Target, a methyltransferase domain-containing protein from Synechococcales: MPEPELMDDPLQARAYAEADFSCGDEALIQRLQEYLISLCKIPSPGSMIVDLGCGPGNICERLQRLWPEVMVLGIDGAQAMLDHALQRQKAMAAELKRLTYRCSNLSSLVNQCVDLKCSAALVVSNSLLHHLHDPNLLWQVTKYLAAPGAFVFHRDLRRPLSTKHAIALQQKHMQEAPSILIRDYLASLHAAFTLEEVQSQLVHAGLDHLHVIEVEDRYLDVFGTI

Starting binder, a nanobody: EVQLVESGGGLVQPGGSLRLSCAASRFTFDIFIMYWVRQAPGKGLEWVSEINANNGATKYPDSVKGRFTISRDNAKNTLYLQMNSLRPEDTAVYYCAAMDISYDSGESKPKKYRGQGTLVTVSS

Predicted structure:
Amino acid sequence: MPEPELMDDPLQARAYAEADFSCGDEALIQRLQEYLISLCKIPSPGSMIVDLGCGPGNICERLQRLWPEVMVLGIDGAQAMLDHALQRQKAMAAELKRLTYRCSNLSSLVNQCVDLKCSAALVVSNSLLHHLHDPNLLWQVTKYLAAPGAFVFHRDLRRPLSTKHAIALQQKHMQEAPSILIRDYLASLHAAFTLEEVQSQLVHAGLDHLHVIEVEDRYLDVFGTI
Amino acid sequence: EVQLVESGGGLVQPGGSLRLSCAASRFTFDIFIMYWVRQAPGKGLEWVSEINANNGATKYPDSVKGRFTISRDNAKNTLYLQMNSLRPEDTAVYYCAAMDISYDSGESKPKKYRGQGTLVTVSS
């Protein structure tokens, strides 16, 4: 008898949403802050941050806590993930007053969210790029959302040099994770782009002035002023 | 240890020009994002220009675009800021800065370097 589709299970979706990604999420926020401070792009009160592919809101929540007077919008195509994000926000409503969520996929966003054109002072994503069949979609949506002079930040895994390297990374970073998260992690490493492939995407999108760097043993960051 | 030393600041009349230099020591210049920031009296830091480590592309805020030009000379490990058509509001301490983009940084924070600054005063 085949197992049920695990992504649709409310208990499994909750376990995914509650999984402890806090170490990686905190490191991401810390490095983003260092870029923003160094390049003088800390968001002003009343400006907008958009988090693309926000999932259950791990990054959105941290951004709202960090800057209580900034508006944070999380966008995700999976309503089941946003249901968890909304429930978590309700439980922490006092800390997340200016956080909102919207359900949209990237391909529809330009047509269905015209109100968001040129609205964001900061556009972010984490672990979104490697899921895209057409990576140019991320770059076009980023350009669409960014206000003049906006800052962008996109973090993803980078593809390891070999299967052996991928397994070593999984063993180091997913040591006590549930088997479904380990399987997803290995799949994500194989789907990830190299730094050179991301540089080529940026050239194609007219964004080759953005910085692309390797971060730690497993990530890359794309960042800079649009 | 990496050191950045700015020079070329001074007093200049409105409409004048200055060229700032930033000498860098003890690093390979082309693995850093090099940039200039400034701090006007009583204000916070403001980004002024940057140059991409990989391809040399430059970027400027609207407040200086067309008047300021960042450049680098990798052979001399020197970063420059040519400032033309200076205005009183350009009065500030100008800092040369670098952010390390090397592959083997094992830390969650990028290594960052900033000089002690050079004062530019634009006044009649």
């Amino acid at each position: 008898m085949p197992e049920p589709e695990l992504m649709d299970d409310p208990l499994q979706a909750r376990a995914y949403a509650e999984a402890d990604f806090s170490c990686g999420d905190e490191a991401l926020i810390q490095r983003l802050q260092e870029y923003l401070i160094s390049l003088c792009k800390i968001p002003s009160p009343g400006s907008m941050i958009v988090d693309l592919g926000c999932g259950p809101g791990n990054i959105c929540e941290r951004l709202q806590r960090l800057w209580p007077e900034v508006m944070v919008l999380g966008i995700d195509g999976a309503q089941a993930m946003l249901d968890h994000a909304l429930q978590r926000q309700k439980a922490m409503a006092a800390e997340l007053k200016r956080l909102t969520y919207r359900c949209s996929n990237l391909s529809s966003l330009v047509n269905q969210c015209v109100d968001l054109k040129c609205s964001a002072a900061l556009v972010v994503s984490n672990s979104l790029l490697h899921h895209l069949h057409d990576p140019n979609l991320l770059w076009q949506v980023t350009k669409y959302l960014a206000a003049p002079g906006a800052f962008v930040f996109h973090r993803d895994l980078r593809r390891p040099l070999s299967t052996k390297h991928a397994i070593a990374l999984q063993q180091k970073h997913m040591q006590e994770a549930p088997s479904i998260l380990i399987r997803d992690y290995l799949a994500s490493l194989h789907a990830a782009f190299t730094l050179e492939e991301v540089q080529s995407q940026l050239v194609h999108a007219g964004l080759d002035h953005l910085h692309v760097i390797e971060v730690e043993d497993r990530y890359l960051d794309v960042f800079g002023t649009i | 240890e990496v050191q950045l030393v700015e020079s070329g600041g001074g007093l200049v009349q409105p409409g004048g020009s200055l060229r700032l230099s930033c000498a860098a020591s003890r690093f390979t210049f082309d693995i850093f994002i090099m940039y200039w920031v400034r701090q006007a009296p009583g204000k916070g830091l403001e980004w002024v220009s940057e140059i991409n480590a990989n391809n040399g592309a430059t970027k400027y805020p609207d407040s200086v675009k067309g008047r300021f030009t960042i450049s680098r000379d990798n052979a001399k490990n020197t970063l420059y800021l040519q400032m033309n058509s200076l205005r009183p509001e350009d009065t500030a301490v100008y800092y040369c800065a670098a952010m390390d983009i090397s592959y083997d940084s094992g830390e969650s924070k990028p290594k960052k370097y900033r000089g002690q600054g050079t004062l530019v005063t634009v006044s009649s």

The site combines a helical stretch of the target (Q30 to L39), neighboring strands carrying H211, I213 and F223, and loops that include C40, K41 and D208 to L210. The binder approaches with all three CDRs and part of its framework. Numbering runs sequentially along each chain and follows no antibody scheme. All structures and binding outcomes here are computed predictions, not measurements.

## Candidate 1: positions 55 and 101

The mutations are N to Q at position 55 and I to W at position 101. In CDR2, N55 hydrogen-bonds to the backbone of target D208; in CDR3, I101 rests against target I213. This candidate is predicted to underperform the starting design badly, so the start remains the incumbent. No reliable binding pose emerges. Glutamine may overshoot the backbone, or tryptophan may crowd the strand, but their effects cannot be separated.

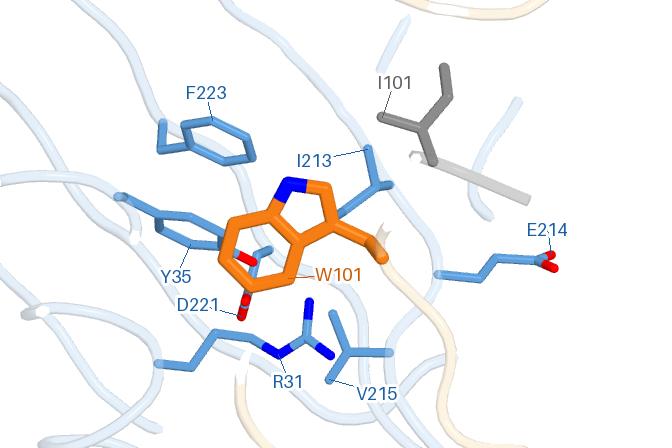
I to W at binder position 101, overlaid on the earlier pose near target I213 and F223, with the old side chain gray, the new one orange and target residues blue. In every panel, a dashed line is a polar contact in that particular model; the discussion ignores those that don't recur across predictions.

## Candidate 2: positions 52 and 99

Next come N to D at position 52 and M to V at position 99. Binder N52 hydrogen-bonds to the target backbone at H209 and L210 and touches H211, while binder M99 lies against target Y35 and F223. Set against the incumbent, the variant is expected to bind far more weakly, and its placement is uncertain. Aspartate lacks asparagine's hydrogen-bond donor and valine lacks methionine's reach; either could be responsible.

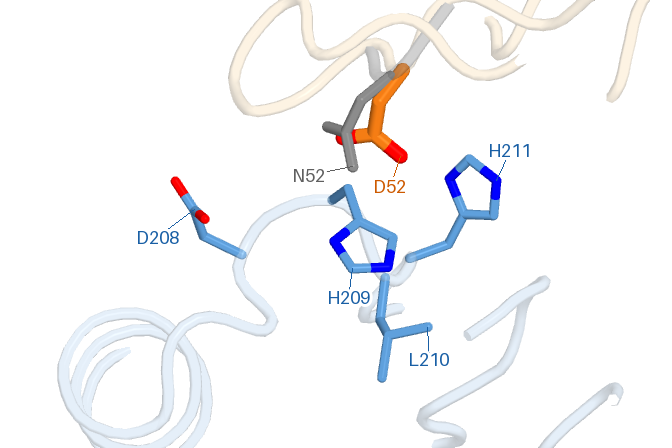
N to D at binder position 52, overlaid on the earlier pose beside target D208 to H211.

## Candidate 3: position 101

Here I to T at position 101 alone changes the binder residue that covers target I213. The calculations indicate that this strongly disfavors complex formation, leaving no dependable pose. Threonine keeps the branching but is smaller and polar. With the tryptophan candidate in mind, I infer that this spot prefers a medium-sized aliphatic side chain.

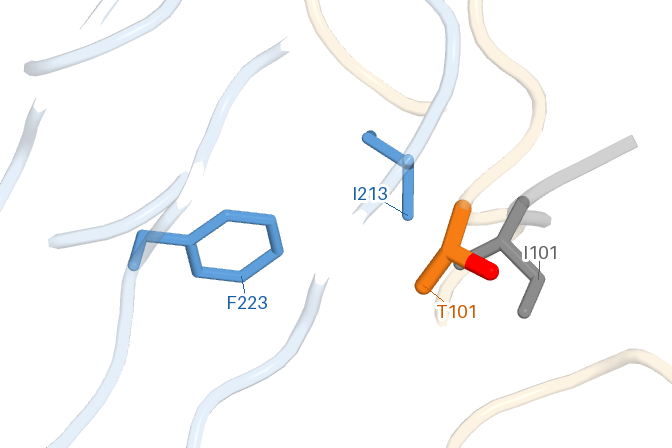
I to T at binder position 101, overlaid on the earlier pose near target I213 and F223.

## Candidate 4: position 103

The mutation is Y to L at position 103, where the CDR3 tyrosine only grazes target R158 and E214. Predicted binding improves, and this candidate becomes the incumbent. The leucine has no consistent target contact in this model, so the contacts do not explain the gain.

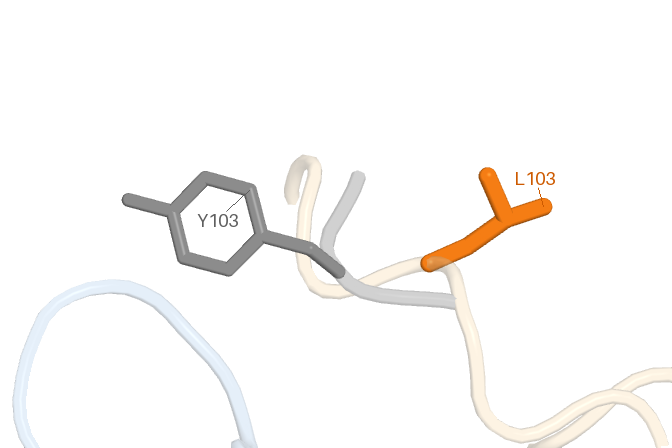
Y to L at binder position 103, with the old binder overlaid on the new pose and no target residue near enough to draw.

## Candidate 5: positions 57 and 104

This candidate pairs A to Y at position 57 with D to S at position 104. Binder A57 sits against target H209, and binder D104 touches target V215 near the like charge of E214. With both mutations, modelled binding deteriorates sharply, and the incumbent stays. No trustworthy pose is available. Removing a repulsion ought to help, so I suspect the bulky tyrosine, though losing the aspartate's packing could also matter.

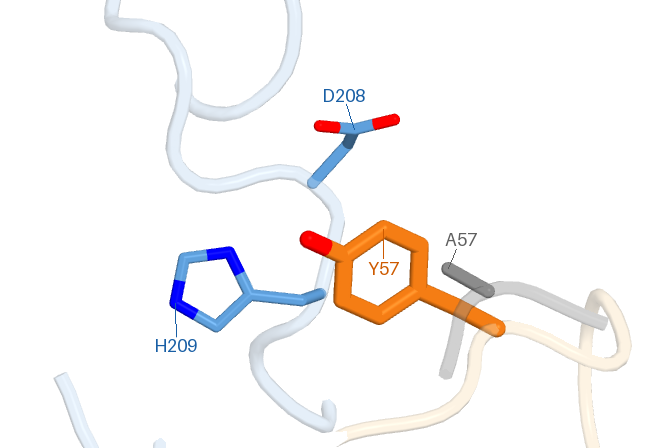
A to Y at binder position 57, beside target D208 and H209.

## Candidate 6: positions 33 and 50

Now we have I to T at position 33 and E to N at position 50. Binder I33 packs against target H211 and F223, and binder E50 hydrogen-bonds to that same histidine. By prediction, the pair leaves the nanobody binding much less tightly, and it is dropped. The complex has no well-defined arrangement, plausibly because the shorter side chains weaken both hydrophobic cover and hydrogen bonding around target H211.

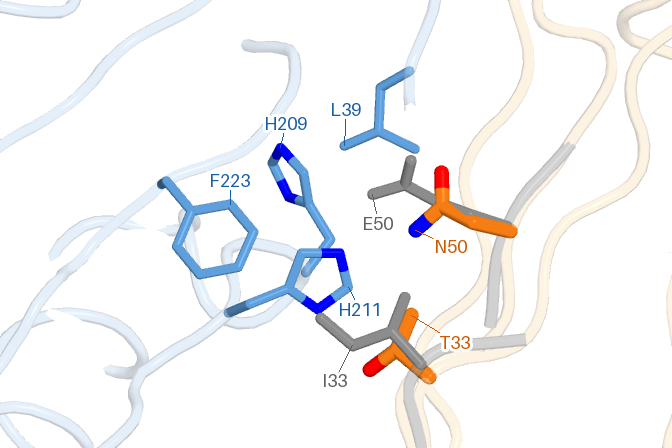
I to T at binder position 33 and E to N at position 50, overlaid on the earlier pose near target H211 and F223.

## Candidate 7: positions 35 and 59

The mutations are Y to R at position 35 and K to E at position 59. Binder Y35 lies on target S38 and L39, hydrogen-bonding to the S38 backbone. Binder K59 touches target H209 and bonds to the backbone of I226. The candidate falls far short of the incumbent in predicted binding and cannot be placed reliably. Arginine may suit the tyrosine's packing site poorly, and glutamate cannot donate the lysine's hydrogen bond.

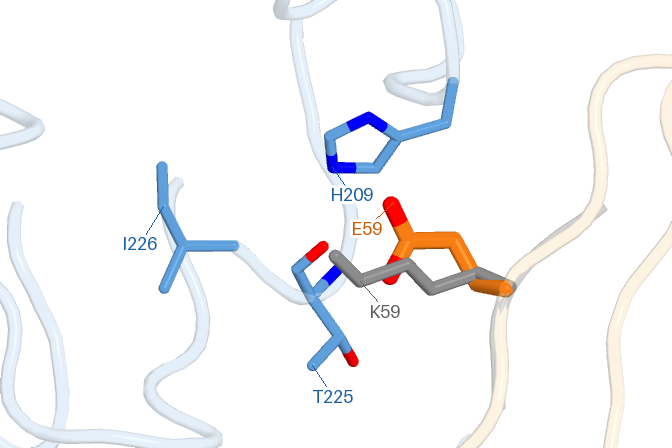
K to E at binder position 59, overlaid on the earlier pose near target H209, T225 and I226.

## Candidate 8: position 108

S to T at position 108 alters a CDR3 serine that, in the incumbent, just brushes target Q30 and R31. Variant and incumbent are expected to bind about equally, so serine stays. The threonine reaches target A27, while binder Y35 loses its hydrogen bond to the target S38 backbone. These small changes may offset each other.

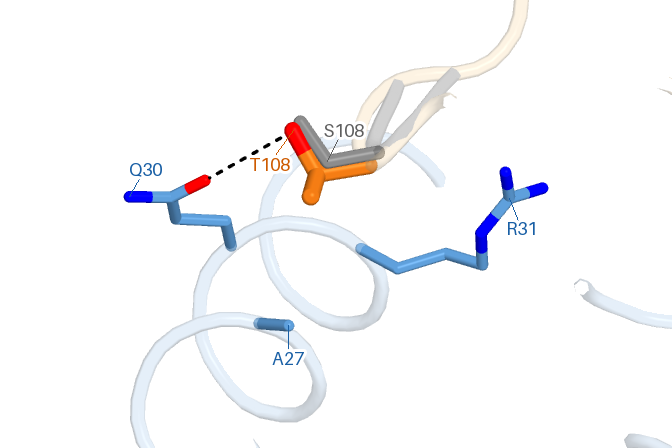
S to T at binder position 108, near target A27, Q30 and R31.

## Candidate 9: position 110

P to L at position 110 replaces a CDR3 proline that rests on target E34. The calculations indicate that this strongly favors complex formation, making it the new incumbent.

The leucine packs against target R31, E34 and Y35, and its backbone hydrogen-bonds to E34. Unlike proline, leucine has a backbone NH to donate, and its side chain reaches farther over the helix; both probably contribute.

Elsewhere, binder E50 gains packing against target H211, and binder M99 trades target Y35 for S38 and L39. Binder K109 leaves target Q30, and binder K112 loses its salt bridge to target E34, apparently an affordable loss.

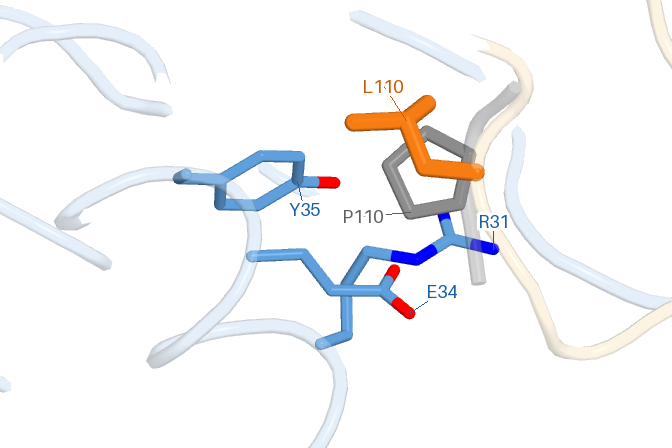
P to L at binder position 110, beside target R31, E34 and Y35.

## Candidate 10: positions 103 and 110

Both leucines turn aromatic, with L to F at position 103 and L to Y at position 110. Binder L103 now touches target E214, while binder L110 spans target R31, E34 and Y35. Computed binding is greatly reduced, so the leucines stay. Without a credible pose I can only infer a cause: position 103 has already accommodated a ring, which makes crowding at 110 the likelier one.

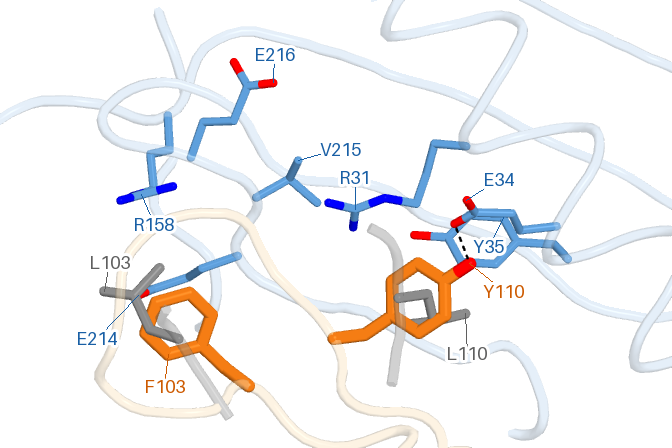
L to Y at binder position 110 and L to F at position 103, with target R31, E34, Y35 and E214.

## Candidate 11: positions 31 and 112

This candidate combines I to S at position 31 with K to T at position 112. Binder I31 has no persistent target contact, and binder K112 now only skims target E34 and S38. Predicted binding improves over the incumbent, and both mutations carry forward. Binder S31 also makes no stable contact, binder T112 grazes target S38, and binder M99 stops packing against that serine. Nothing here clearly explains the gain, and neither mutation can be credited alone.

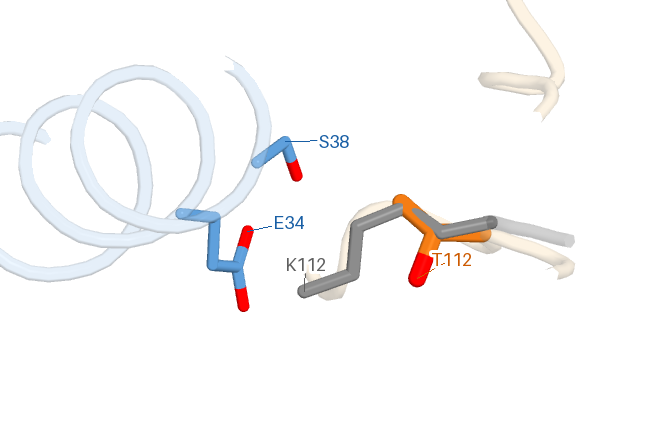
K to T at binder position 112, near target E34 and S38.

## Candidate 12: position 54

N to Q at position 54 lengthens a CDR2 side chain in glancing contact with target Q199. The mutation is predicted to leave binding about as tight as before, and the incumbent stands. Glutamine only brushes target Q199 and V212, probably too lightly to matter.

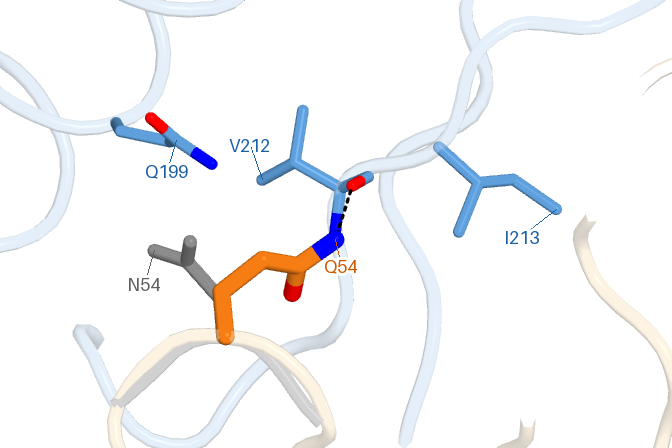
N to Q at binder position 54, near target Q199, V212 and I213.

## Candidate 13: position 108

S to P at position 108 changes a binder residue whose backbone hydrogen-bonds to target R31. The candidate roughly matches the incumbent in modelled binding, so serine is kept. Proline preserves the backbone bond. Together with the threonine result, this suggests that the side chain here matters little.

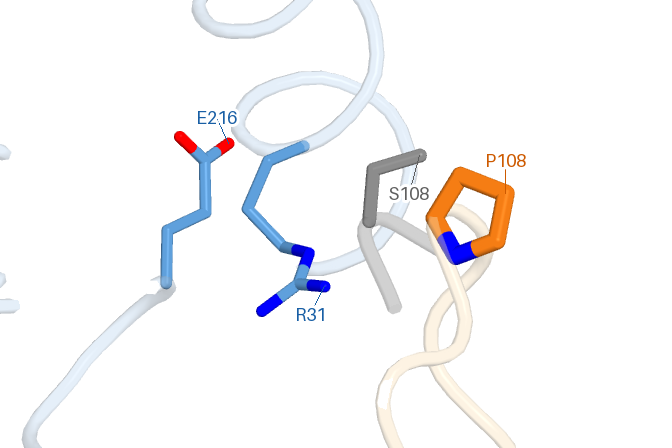
S to P at binder position 108, with target R31 and E216.

## Candidate 14: positions 54 and 57

The mutations are N to T at position 54 and A to E at position 57. Binder N54 lightly touches target Q199, and binder A57 lies against target H209. Compared with the incumbent, the variant is expected to bind far more weakly and is set aside. Its pose is unresolved. Both candidates that enlarge A57 fare badly, suggesting limited room there, although each carries a second mutation.

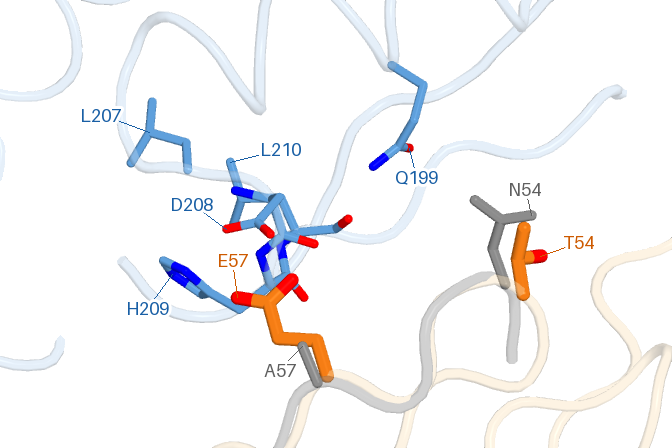
A to E at binder position 57 and N to T at position 54, overlaid on the earlier pose near target Q199, D208 and H209.

## Candidate 15: position 103

L to Y at position 103 restores the starting residue in place of the binder leucine that touches target E214. The calculations indicate an essentially neutral effect on complex formation, and leucine stays. The tyrosine hydrogen-bonds to target R158 and the E216 backbone, and packs against E216 and D217. More contacts thus bring no clear predicted gain, and leucine's earlier advantage seems to depend on the surrounding sequence.

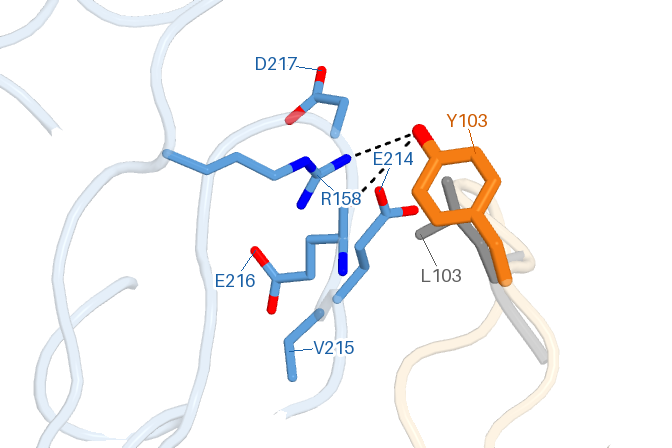
L to Y at binder position 103, with target R158, E214, E216 and D217.

## What the target wants

The best design overall is candidate 11: EVQLVESGGGLVQPGGSLRLSCAASRFTFDSFIMYWVRQAPGKGLEWVSEINANNGATKYPDSVKGRFTISRDNAKNTLYLQMNSLRPEDTAVYYCAAMDISLDSGESKLKTYRGQGTLVTVSS

It carries I to S at position 31, Y to L at position 103, P to L at position 110 and K to T at position 112. Its predicted binding is far better than the start's, and its interface is modelled with confidence.

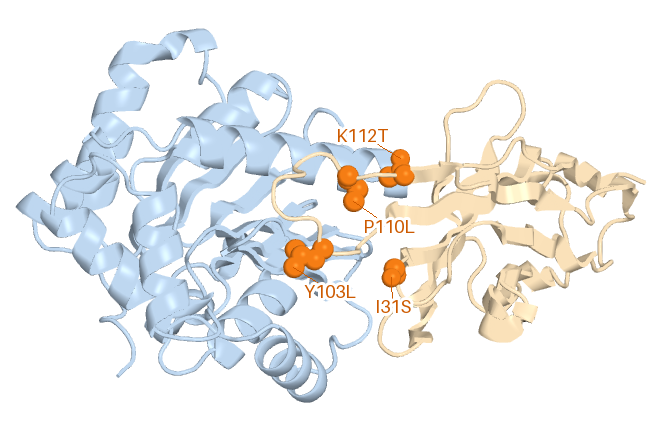
The whole final complex, with the target pale blue, the binder pale orange and side chains that differ from the start as orange spheres.

The predictions favor medium-sized hydrophobic side chains in CDR3, most clearly L110 on the target helix, with its backbone free to hydrogen-bond, and I101 on target I213. Binder I33 and M99 cover target F223, while binder Y35, V37 and W47 cover the target from S38 to K41. In CDR2, the favored designs keep E50 bonded to target H211, a small A57 against target H209, and the hydrogen-bond donors N52, N55 and K59 facing target backbone. Support for these further positions comes only from paired mutations or, for the framework, from contacts alone.

Binder positions 54, 103 and 108 tolerate some variation, and the salt bridge from position 112 appears dispensable. The predictions argue against proline at 110 and a small polar residue at 101. More tentatively, they discourage large aromatics at either position, added bulk at 57, and new negative charges in CDR2.